# Designing a minibinder against Bacillus carbon monoxide dehydrogenase

Target sequence: MAKGTNLMELQVPLDHTWNFISDINNWAPLITGYVAHKIIDDRHSTWRLHGDLGVVKRYINLNVKITEWQEHDKISFTIASPTNKLVGSGFFHAKAIDSSKTRITSELELKATGKGAFIFNGAMKPFVPKMTRRLTEAIANNLVGNYR

Starting minibinder: MRELEEFSAEVKNGILHISLRYKDRTAPETFVTSQSDEEEVLENFPFFFPDALRFDEENREKLKEVIREWKSQ

The two are predicted to dock like this:
């Protein structure tokens, strides 16, 4: 099992931050290994990523379901590969520090099962935190760059 | 093969957006990719491509033209 948690504070108001995060198309291409995604409806999407975990390199297909949507607050989701051999969950949480500053907290947890899962989970343990941090930093850079 | 009511493809900030709607649906399907290789977009994503785009040569040619224009700039 691999888990990443990241926190970042931005000099950008909550409403602006939320408008960026709430539209998946704004940040999906910033995900490490992103290849493509398809929006099915307001709660469901499918994704294809190229995972480069050192000794493990392969395309990964994921079904994503939004399980909680609290406007200007939190988006929670679950993840599953088509065979359910890779599953996970996570959230984005945006909170105003004051009228000009927003705190973003993000979390992602992934777990593989089945044959070879021990090796794959071991490779994911350092990768998931790094990917989570990289995504949060990329989001921050885009928000600050566009806000001016 | 289902009939399309609407089809569009465009590049936004270096990212390819494809939107299409079947006649028997009220909501469009949106596909977004960082891939710019025409072959990879058309052939390597069977998980994503709607039947109309995969099998309809006219729509495939529209997509090819959008990609070509993007690559020329």
């Amino acid at each position: 099992m691999a888990k990443g948690t990241n926190l970042m504070e931005l000099q950008v108001p909550l409403d602006h931050t939320w408008n960026f995060i709430s539209d998946i198309n704004n940040w999906a291409p910033l995900i490490t290994g992103y290849v493509a995604h398809k929006i099915i409806d307001d709660r469901h999407s499918t994704w294809r990523l190229h995972g480069d975990l050192g000794v493990v390199k392969r395309y990964i297909n994921l079904n994503v379901k939004i399980t909680e949507w609290q406007e200007h607050d939190k988006i929670s989701f679950t993840i599953a590969s088509p065979t359910n051999k890779l599953v996970g969950s996570g959230f984005f949480h945006a909170k105003a520090i004051d009228s000009s500053k927003t705190r973003i907290t993000s979390e992602l947890e992934l777990k593989a099962t089945g044959k070879g899962a021990f090796i794959f989970n071991g490779a994911m343990k350092p990768f998931v935190p790094k990917m989570t941090r990289r995504l949060t930093e990329a989001i921050a850079n885009n928000l600050v760059g566009n806000y001016r | 093969m289902r009939e399309l009511e609407e089809f569009s493809a465009e590049v936004k900030n270096g990212i390819l957006h494809i939107s299409l709607r079947y006649k028997d649906r009220t909501a469009p399907e949106t596909f977004v990719t960082s891939q710019s290789d025409e072959e990879e977009v058309l052939e390597n994503f069977p998980f994503f491509f709607p039947d109309a785009l995969r099998f309809d040569e006219e729509n495939r040619e529209k997509l090819k033209e959008v990609i070509r224009e993007w690559k020329s700039q």

All structures and binding outcomes here are computed predictions, not measurements.

## Design 1

What happens when the binder's His17 changes to Phe and Phe48 to Met? His17 has no lasting target contact, while Phe48, on the first helix, lies against the target's Ala36, His37, Lys38, Thr46, Trp47 and Arg48.

Result: This is expected to be a weaker binder than the start. No reliable complex emerges, possibly because flexible methionine replaces a broad ring poorly.

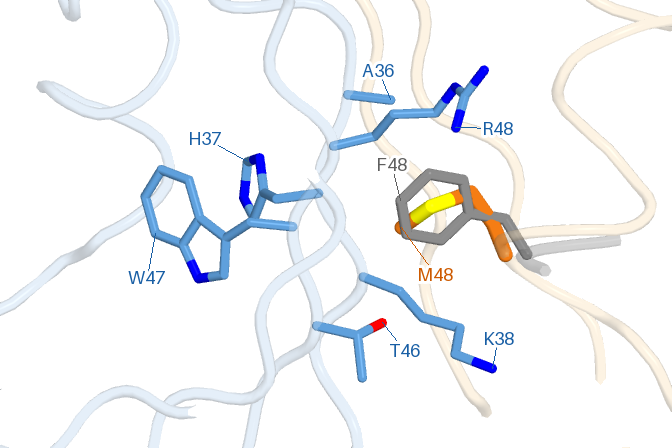
Phe48 to Met near the target's Ala36 to Lys38 and Thr46 to Arg48, with the old side chain gray, the new one orange and target residues blue. Each close-up shows one of several predicted models, with close polar atoms joined by dashes; some don't hold up in repeat predictions, and the text doesn't count them.

## Design 2

How does the starting binder fare with Phe45 to Leu and Phe48 to Arg? Both are helix residues, but only Phe48 steadily touches the target.

Result: Predicted binding is greatly reduced, and the binder's placement is uncertain. A positive charge may be unwelcome beside the target's Lys38 and Arg48.

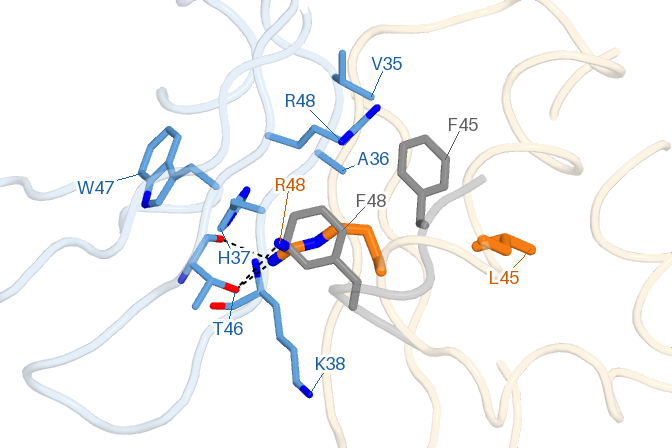
Phe48 to Arg and Phe45 to Leu, with the target's Val35 to Lys38 and Thr46 to Arg48.

## Design 3

What about Ser34 to Thr, Pro46 to Gly and Ile67 to Val? The binder's loop residue Ser34 touches the target's Tyr34 and hydrogen-bonds to the backbone of Tyr34 and Val35. The other two, both in helices, make no regular target contact.

Result: This is expected to be a much stronger binder and becomes the running best, with all three edits carried forward. Thr34 keeps those bonds and also reaches the target's Pro29, perhaps through its extra methyl group. The helix edits could contribute too.

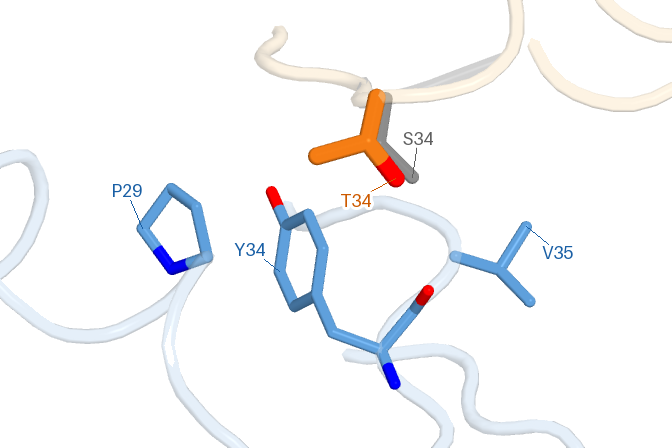
Ser34 to Thr beside the target's Pro29, Tyr34 and Val35.

## Design 4

How do Val32 to Gln, Thr34 to Ile and Phe49 to Leu affect the running best? Val32, on the binder's third strand, bonds through its backbone to the target's Tyr34 and His37. Thr34 meets the target's Pro29, Tyr34 and Val35, and Phe49 its Lys38.

Result: Together they are expected to hurt. Gln32 gains a hydrogen bond to the target's Asn25, but Ile34 loses Pro29 and the bond to Tyr34, and Leu49 loses Lys38. These losses may outweigh the gain.

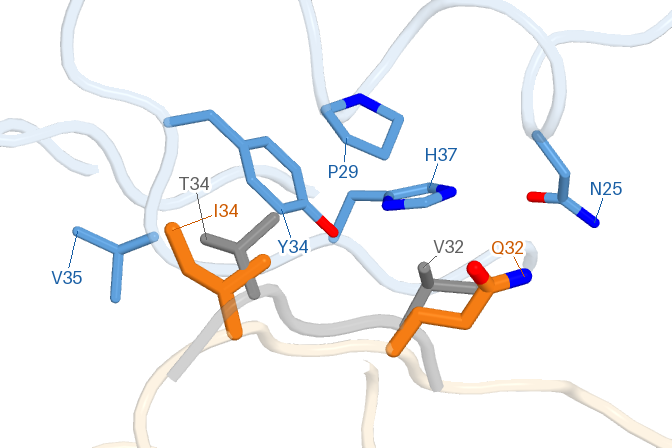
Val32 to Gln and Thr34 to Ile, with the target's Asn25, Pro29, Tyr34, Val35 and His37.

## Design 5

What follows from Val32 to Asp, Gln35 to Ala and Phe47 to Trp? Val32 rests against the target's His37, Gln35 against its Val35, and Phe47 against its Arg48 and Asn61.

Result: The design is far less likely to bind, by the model, and has no dependable bound structure. Aspartate generally suits strands poorly, though any of the edits could be responsible.

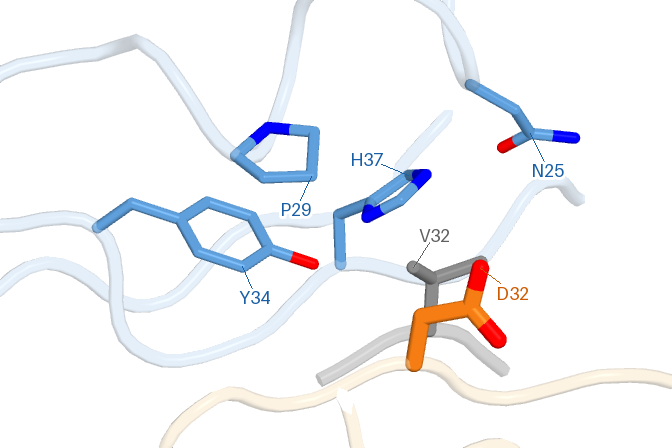
Val32 to Asp near the target's Asn25, Pro29, Tyr34 and His37.

## Design 6

What if Val32 changes to Ser, Thr33 to Met and Phe48 to Val? Val32 pairs with the target's His37, Thr33 touches its Ala36 and bonds to Val35's backbone, and Phe48 spans two target strands.

Result: Predicted binding falls sharply, with no trustworthy complex. Methionine lacks threonine's hydroxyl, and valine is probably too small to replace the ring.

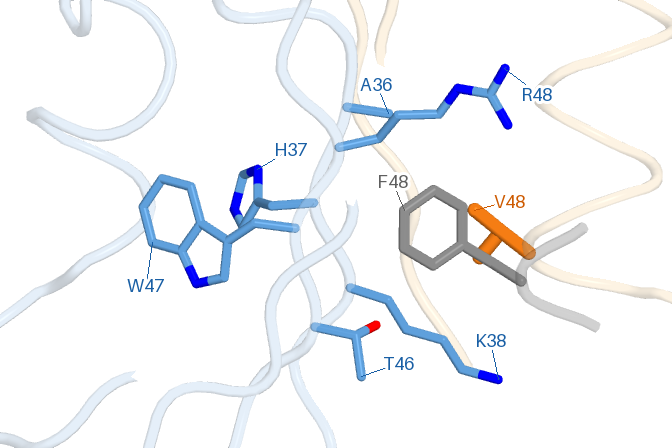
Phe48 to Val over the target's Ala36 to Lys38 and Thr46 to Arg48.

## Design 7

What do Thr33 to Asp, Phe48 to His and Phe49 to His do? Thr33 bonds to the target's Val35 backbone, and both phenylalanines touch its Lys38.

Result: They are expected to hurt badly, and the model cannot place the binder with confidence. Smaller, more polar rings may cover this surface poorly, and aspartate may unsettle the strand.

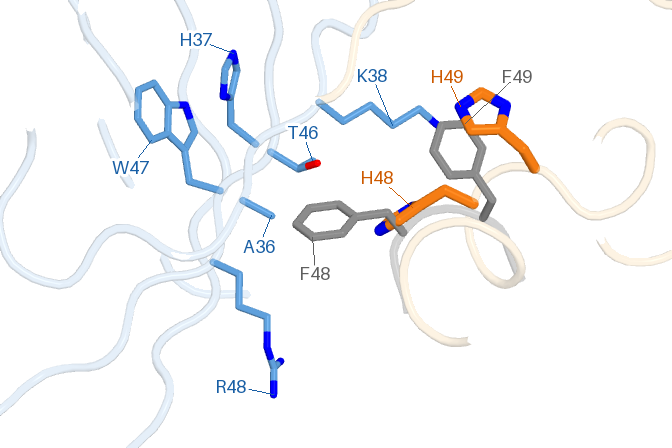
Phe48 to His and Phe49 to His, with the target's Ala36 to Lys38 and Thr46 to Arg48.

## Design 8

What does Phe48 to Met do alone? The binder's ring covers the target's Ala36 to Lys38 and Thr46 to Arg48.

Result: A weaker binder is expected. Met48 retains the target's His37, Lys38 and Thr46 but loses Ala36, Trp47 and Arg48, and the binder's Glu29 loses its salt bridge to Lys38. Hydrophobicity alone seems insufficient here.

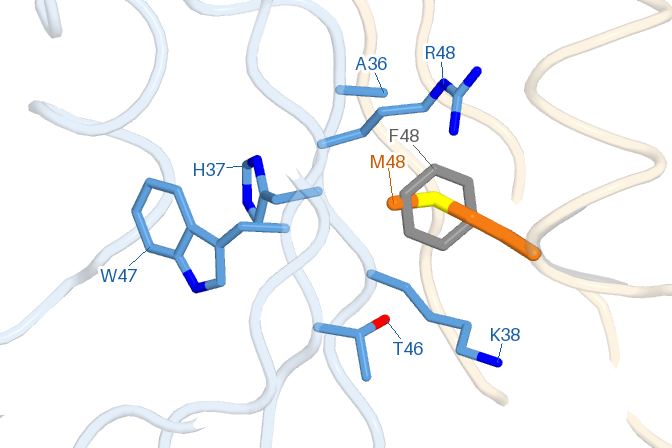
Phe48 to Met against the target's Ala36 to Lys38 and Thr46 to Arg48.

## Design 9

How does the binder respond to Phe31 to Leu and Phe47 to Leu? Phe31, on the third strand, touches the target's Ala36, while Phe47 meets its Arg48 and Asn61.

Result: Predicted binding is improved, and both leucines enter the new running best. Leu31 only grazes the target's Ala36 to Lys38, and Leu47 keeps just Arg48. The binder's Glu29 settles against Lys38, while Thr34 loses its bond to the target's Tyr34. These contacts do not readily explain the gain.

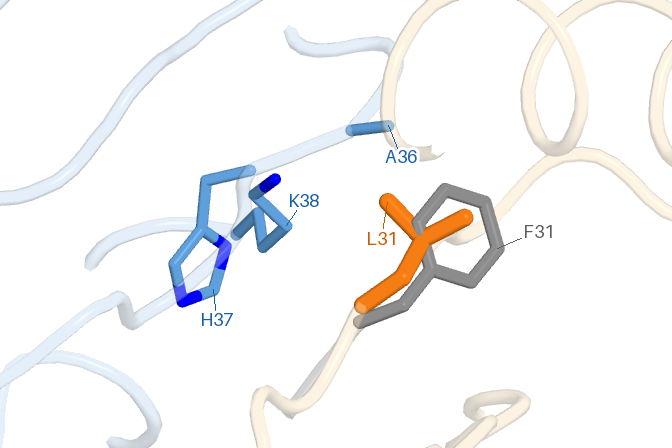
Phe31 to Leu beside the target's Ala36, His37 and Lys38.

## Design 10

What comes of Glu29 to Asp and Val32 to Pro? The binder's Glu29 forms a salt bridge with the target's Lys38 and touches Ile40, while Val32 pairs with its His37 backbone.

Result: A far weaker binder is expected, with no credible bound arrangement. Proline lacks the backbone NH used in strand pairing, and the shorter aspartate may struggle to reach Lys38.

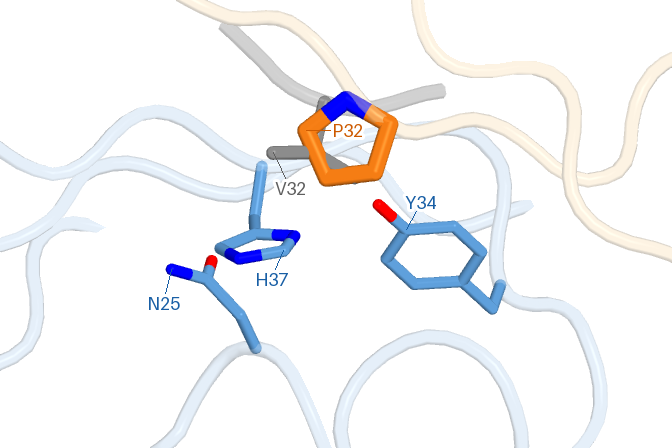
Val32 to Pro near the target's Asn25, Tyr34 and His37.

## Design 11

What is the effect of Ile15 to Trp, Asn44 to Asp and Leu47 to Thr? Ile15 touches the target's Pro29, Asn44 brushes its Val35 and Arg48, and Leu47 leans on Arg48.

Result: Binding is much less likely, by the model, even though Asp44 forms a salt bridge with the target's Arg48. Trp15 still meets Pro29, while Thr47 hardly reaches Arg48. Lost packing or tryptophan's bulk may be the cost.

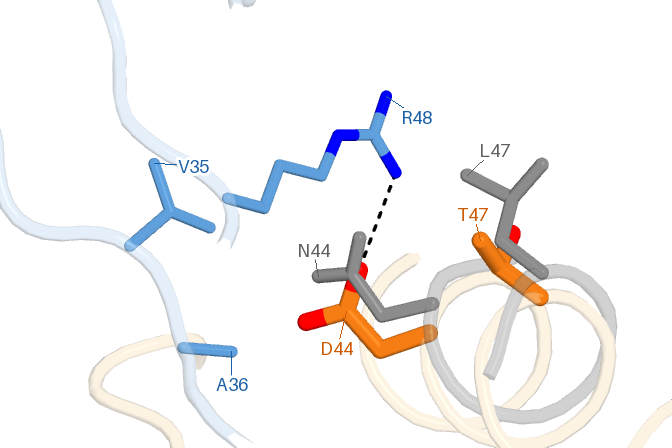
Asn44 to Asp and Leu47 to Thr, with the target's Val35, Ala36 and Arg48.

## Design 12

What happens with Leu31 to Phe, Glu40 to Arg and Asn44 to His? Each makes only glancing target contact: Leu31 with Ala36 to Lys38, Glu40 with Tyr59, and Asn44 with Val35 and Arg48.

Result: Predicted binding is reduced. Phe31 regains the target's Ala36, and His44 contacts Val35, Arg48 and Tyr59, hydrogen-bonding to Arg48. However, the binder's Arg40 finds no lasting partner and Glu29 stops resting against Lys38. The cause remains unclear.

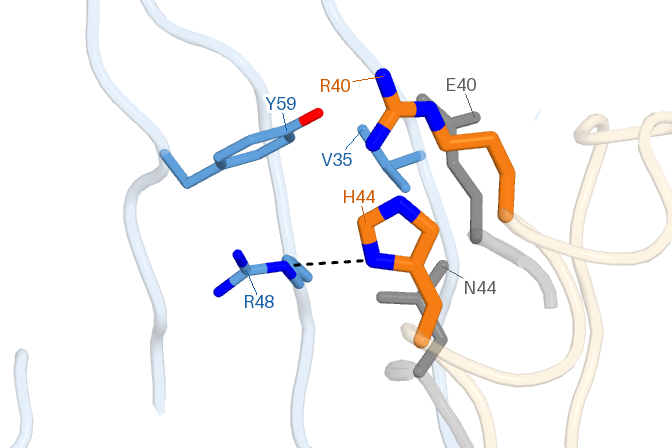
Asn44 to His and Glu40 to Arg, with the target's Val35, Arg48 and Tyr59.

## Design 13

How do Glu29 to Asn, Leu31 to Phe and Leu47 to Met fare? Glu29 engages the target's Lys38 and Ile40, Leu31 skims Ala36 to Lys38, and Leu47 touches Arg48.

Result: The combination is expected to hurt considerably. Phe31 meets the target's Ala36 and Met47 keeps Arg48, but Asn29 trades the salt bridge for a bond to Ile39's backbone. Losing the charge is a plausible cause.

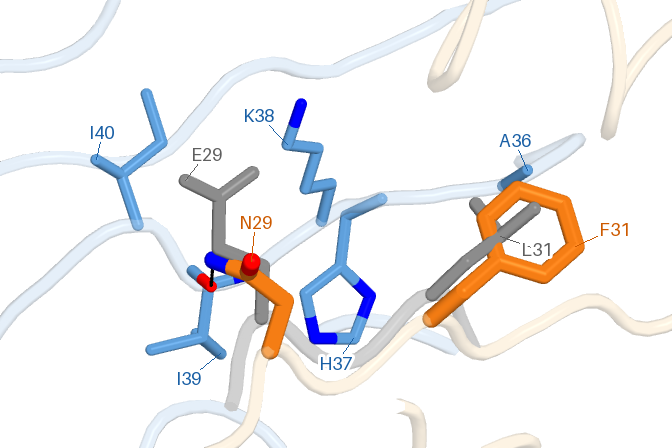
Glu29 to Asn and Leu31 to Phe along the target's Ala36 to Ile40.

## Design 14

What about Leu20 to Phe, Thr33 to Asp and Gln35 to Asp? Leu20, on the binder's second strand, has no persistent target contact. Thr33 meets the target's Val35 and Ala36, and Gln35 its Val35.

Result: Predicted binding drops steeply, leaving no reliable complex. Two negative charges may be costly beside these nonpolar residues.

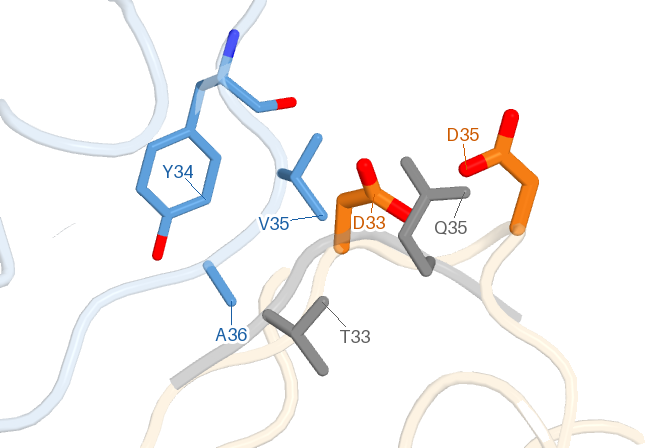
Thr33 to Asp and Gln35 to Asp, laid onto the earlier design's pose, with the target's Tyr34, Val35 and Ala36.

## Design 15

What does Thr30 to Ile do alone? This third-strand residue pairs with the target's Ile39, backbone to backbone.

Result: Predicted binding is essentially unchanged, so the running best keeps Thr30. Ile30 makes the same bond, suggesting that the backbone does the work here.

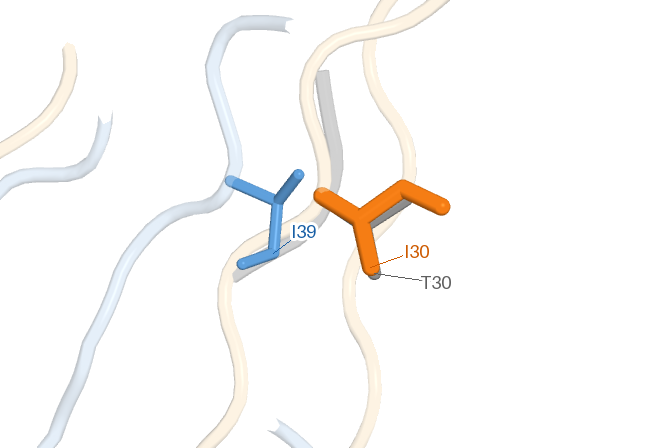
Thr30 to Ile opposite the target's Ile39.

## Design 16

What does Val32 to Asn do alone? Val32 touches the target's His37 and bonds through its backbone to Tyr34 and His37.

Result: The edit is expected to help and joins the running best. Asn32 preserves those contacts and adds hydrogen bonds to both the side chain and backbone of the target's His37. Its short, neutral amide probably supplies bonding that valine cannot, outweighing the lost contact between the binder's Gln35 and the target's Val35.

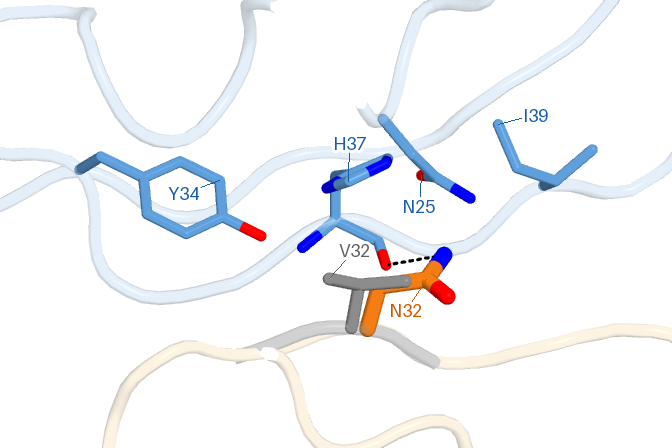
Val32 to Asn among the target's Asn25, Tyr34, His37 and Ile39.

## Design 17

What follows from Asn32 to Val, Leu47 to Glu and Phe48 to Met? Asn32 bonds to the target's His37, Leu47 touches its Arg48, and Phe48 bridges two of its strands.

Result: This is expected to be a much weaker binder. Val32 gives up the extra bonds to the target's His37, Met48 loses Ala36, and Glu47 touches Arg48 without forming a salt bridge. The edits at 32 and 48 probably both contribute, given designs 16 and 8.

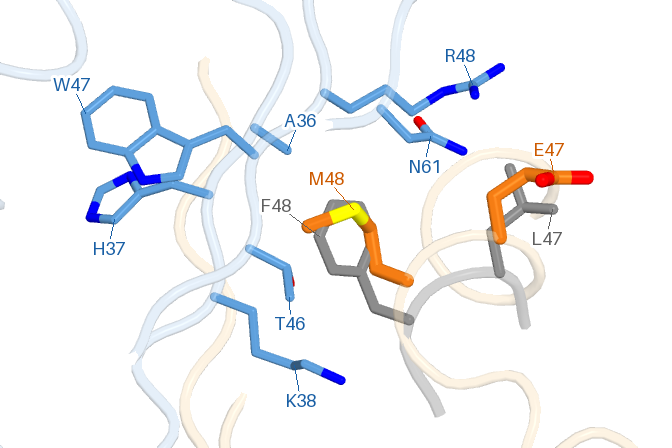
Phe48 to Met and Leu47 to Glu, with the target's Ala36 to Lys38, Thr46 to Arg48 and Asn61.

## Design 18

What if Ile15 changes to His, Glu29 to Phe and Thr34 to Trp? Ile15 touches the target's Pro29, Glu29 its Lys38 and Ile40, and Thr34 its Pro29 and Tyr34.

Result: The model finds binding far less likely and offers no convincing complex. Phenylalanine cannot form the salt bridge, and tryptophan may crowd the loop.

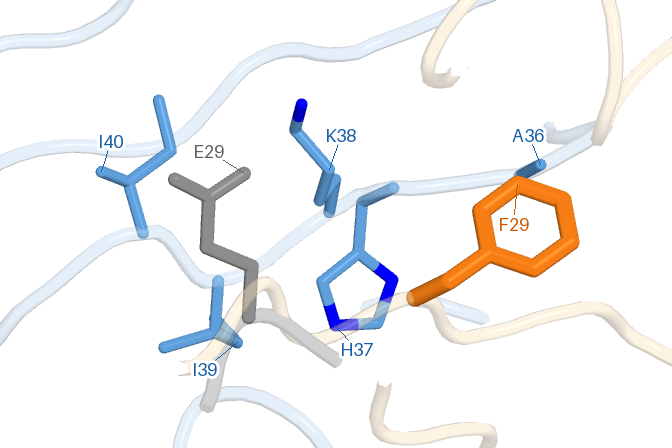
Glu29 to Phe, laid onto the earlier design's pose, with the target's Ala36 to Ile40.

## Design 19

How does Phe48 to Met fare alone in the present running best? The ring still covers the target's Ala36 to Lys38 and Thr46 to Arg48.

Result: Predicted binding is greatly reduced. Met48 loses the target's Ala36 and Arg48, and the binder's Glu29 no longer rests against Lys38. Once more, methionine seems too narrow for this patch.

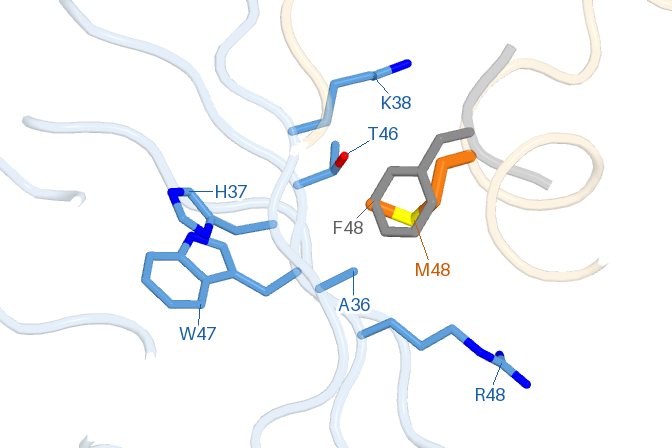
Phe48 to Met facing the target's Ala36 to Lys38 and Thr46 to Arg48.

## The overall best

Design 16 is the best, carrying Phe31 to Leu, Val32 to Asn, Ser34 to Thr, Pro46 to Gly, Phe47 to Leu and Ile67 to Val. It is expected to be a much stronger binder than the start, and its interface is modelled with confidence.

Final sequence: MRELEEFSAEVKNGILHISLRYKDRTAPETLNTTQSDEEEVLENFGLFFPDALRFDEENREKLKEVVREWKSQ

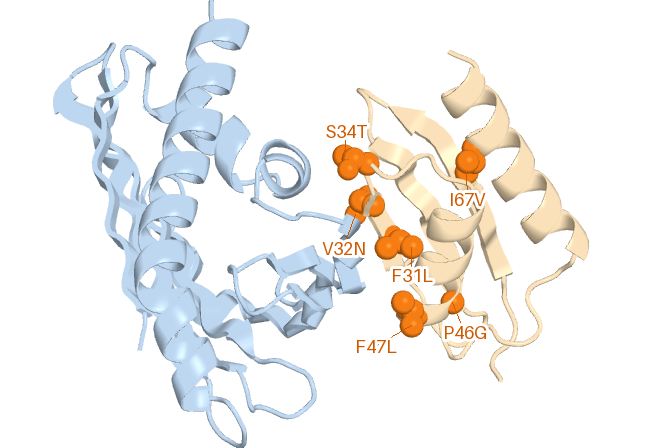
The whole final complex, with the target pale blue, the binder pale orange and side chains that differ from the start as orange spheres.

## What this target wants

The predictions favor a binder strand running along the target's Val35 to Ile39, held by hydrogen bonds from binder positions 30, 32 and 33. Position 30 accepts Thr or Ile, while Asn at 32 adds bonds to the target's His37.

They also favor Phe at binder position 48, spanning two target strands. Every design replacing it is predicted to bind less well, including methionine alone.

With less certainty, since these positions change only in combination, they favor the binder's Glu29 and Phe49 beside the target's Lys38, Ile15 and Thr34 against Pro29, Thr33 beside Val35, and Leu at 31 and 47.

The models suggest avoiding proline or aspartate at binder position 32, aspartate at 33, and loss of the charge at 29. Extra bonds from position 44 to the target's Arg48 do not guarantee better predicted binding.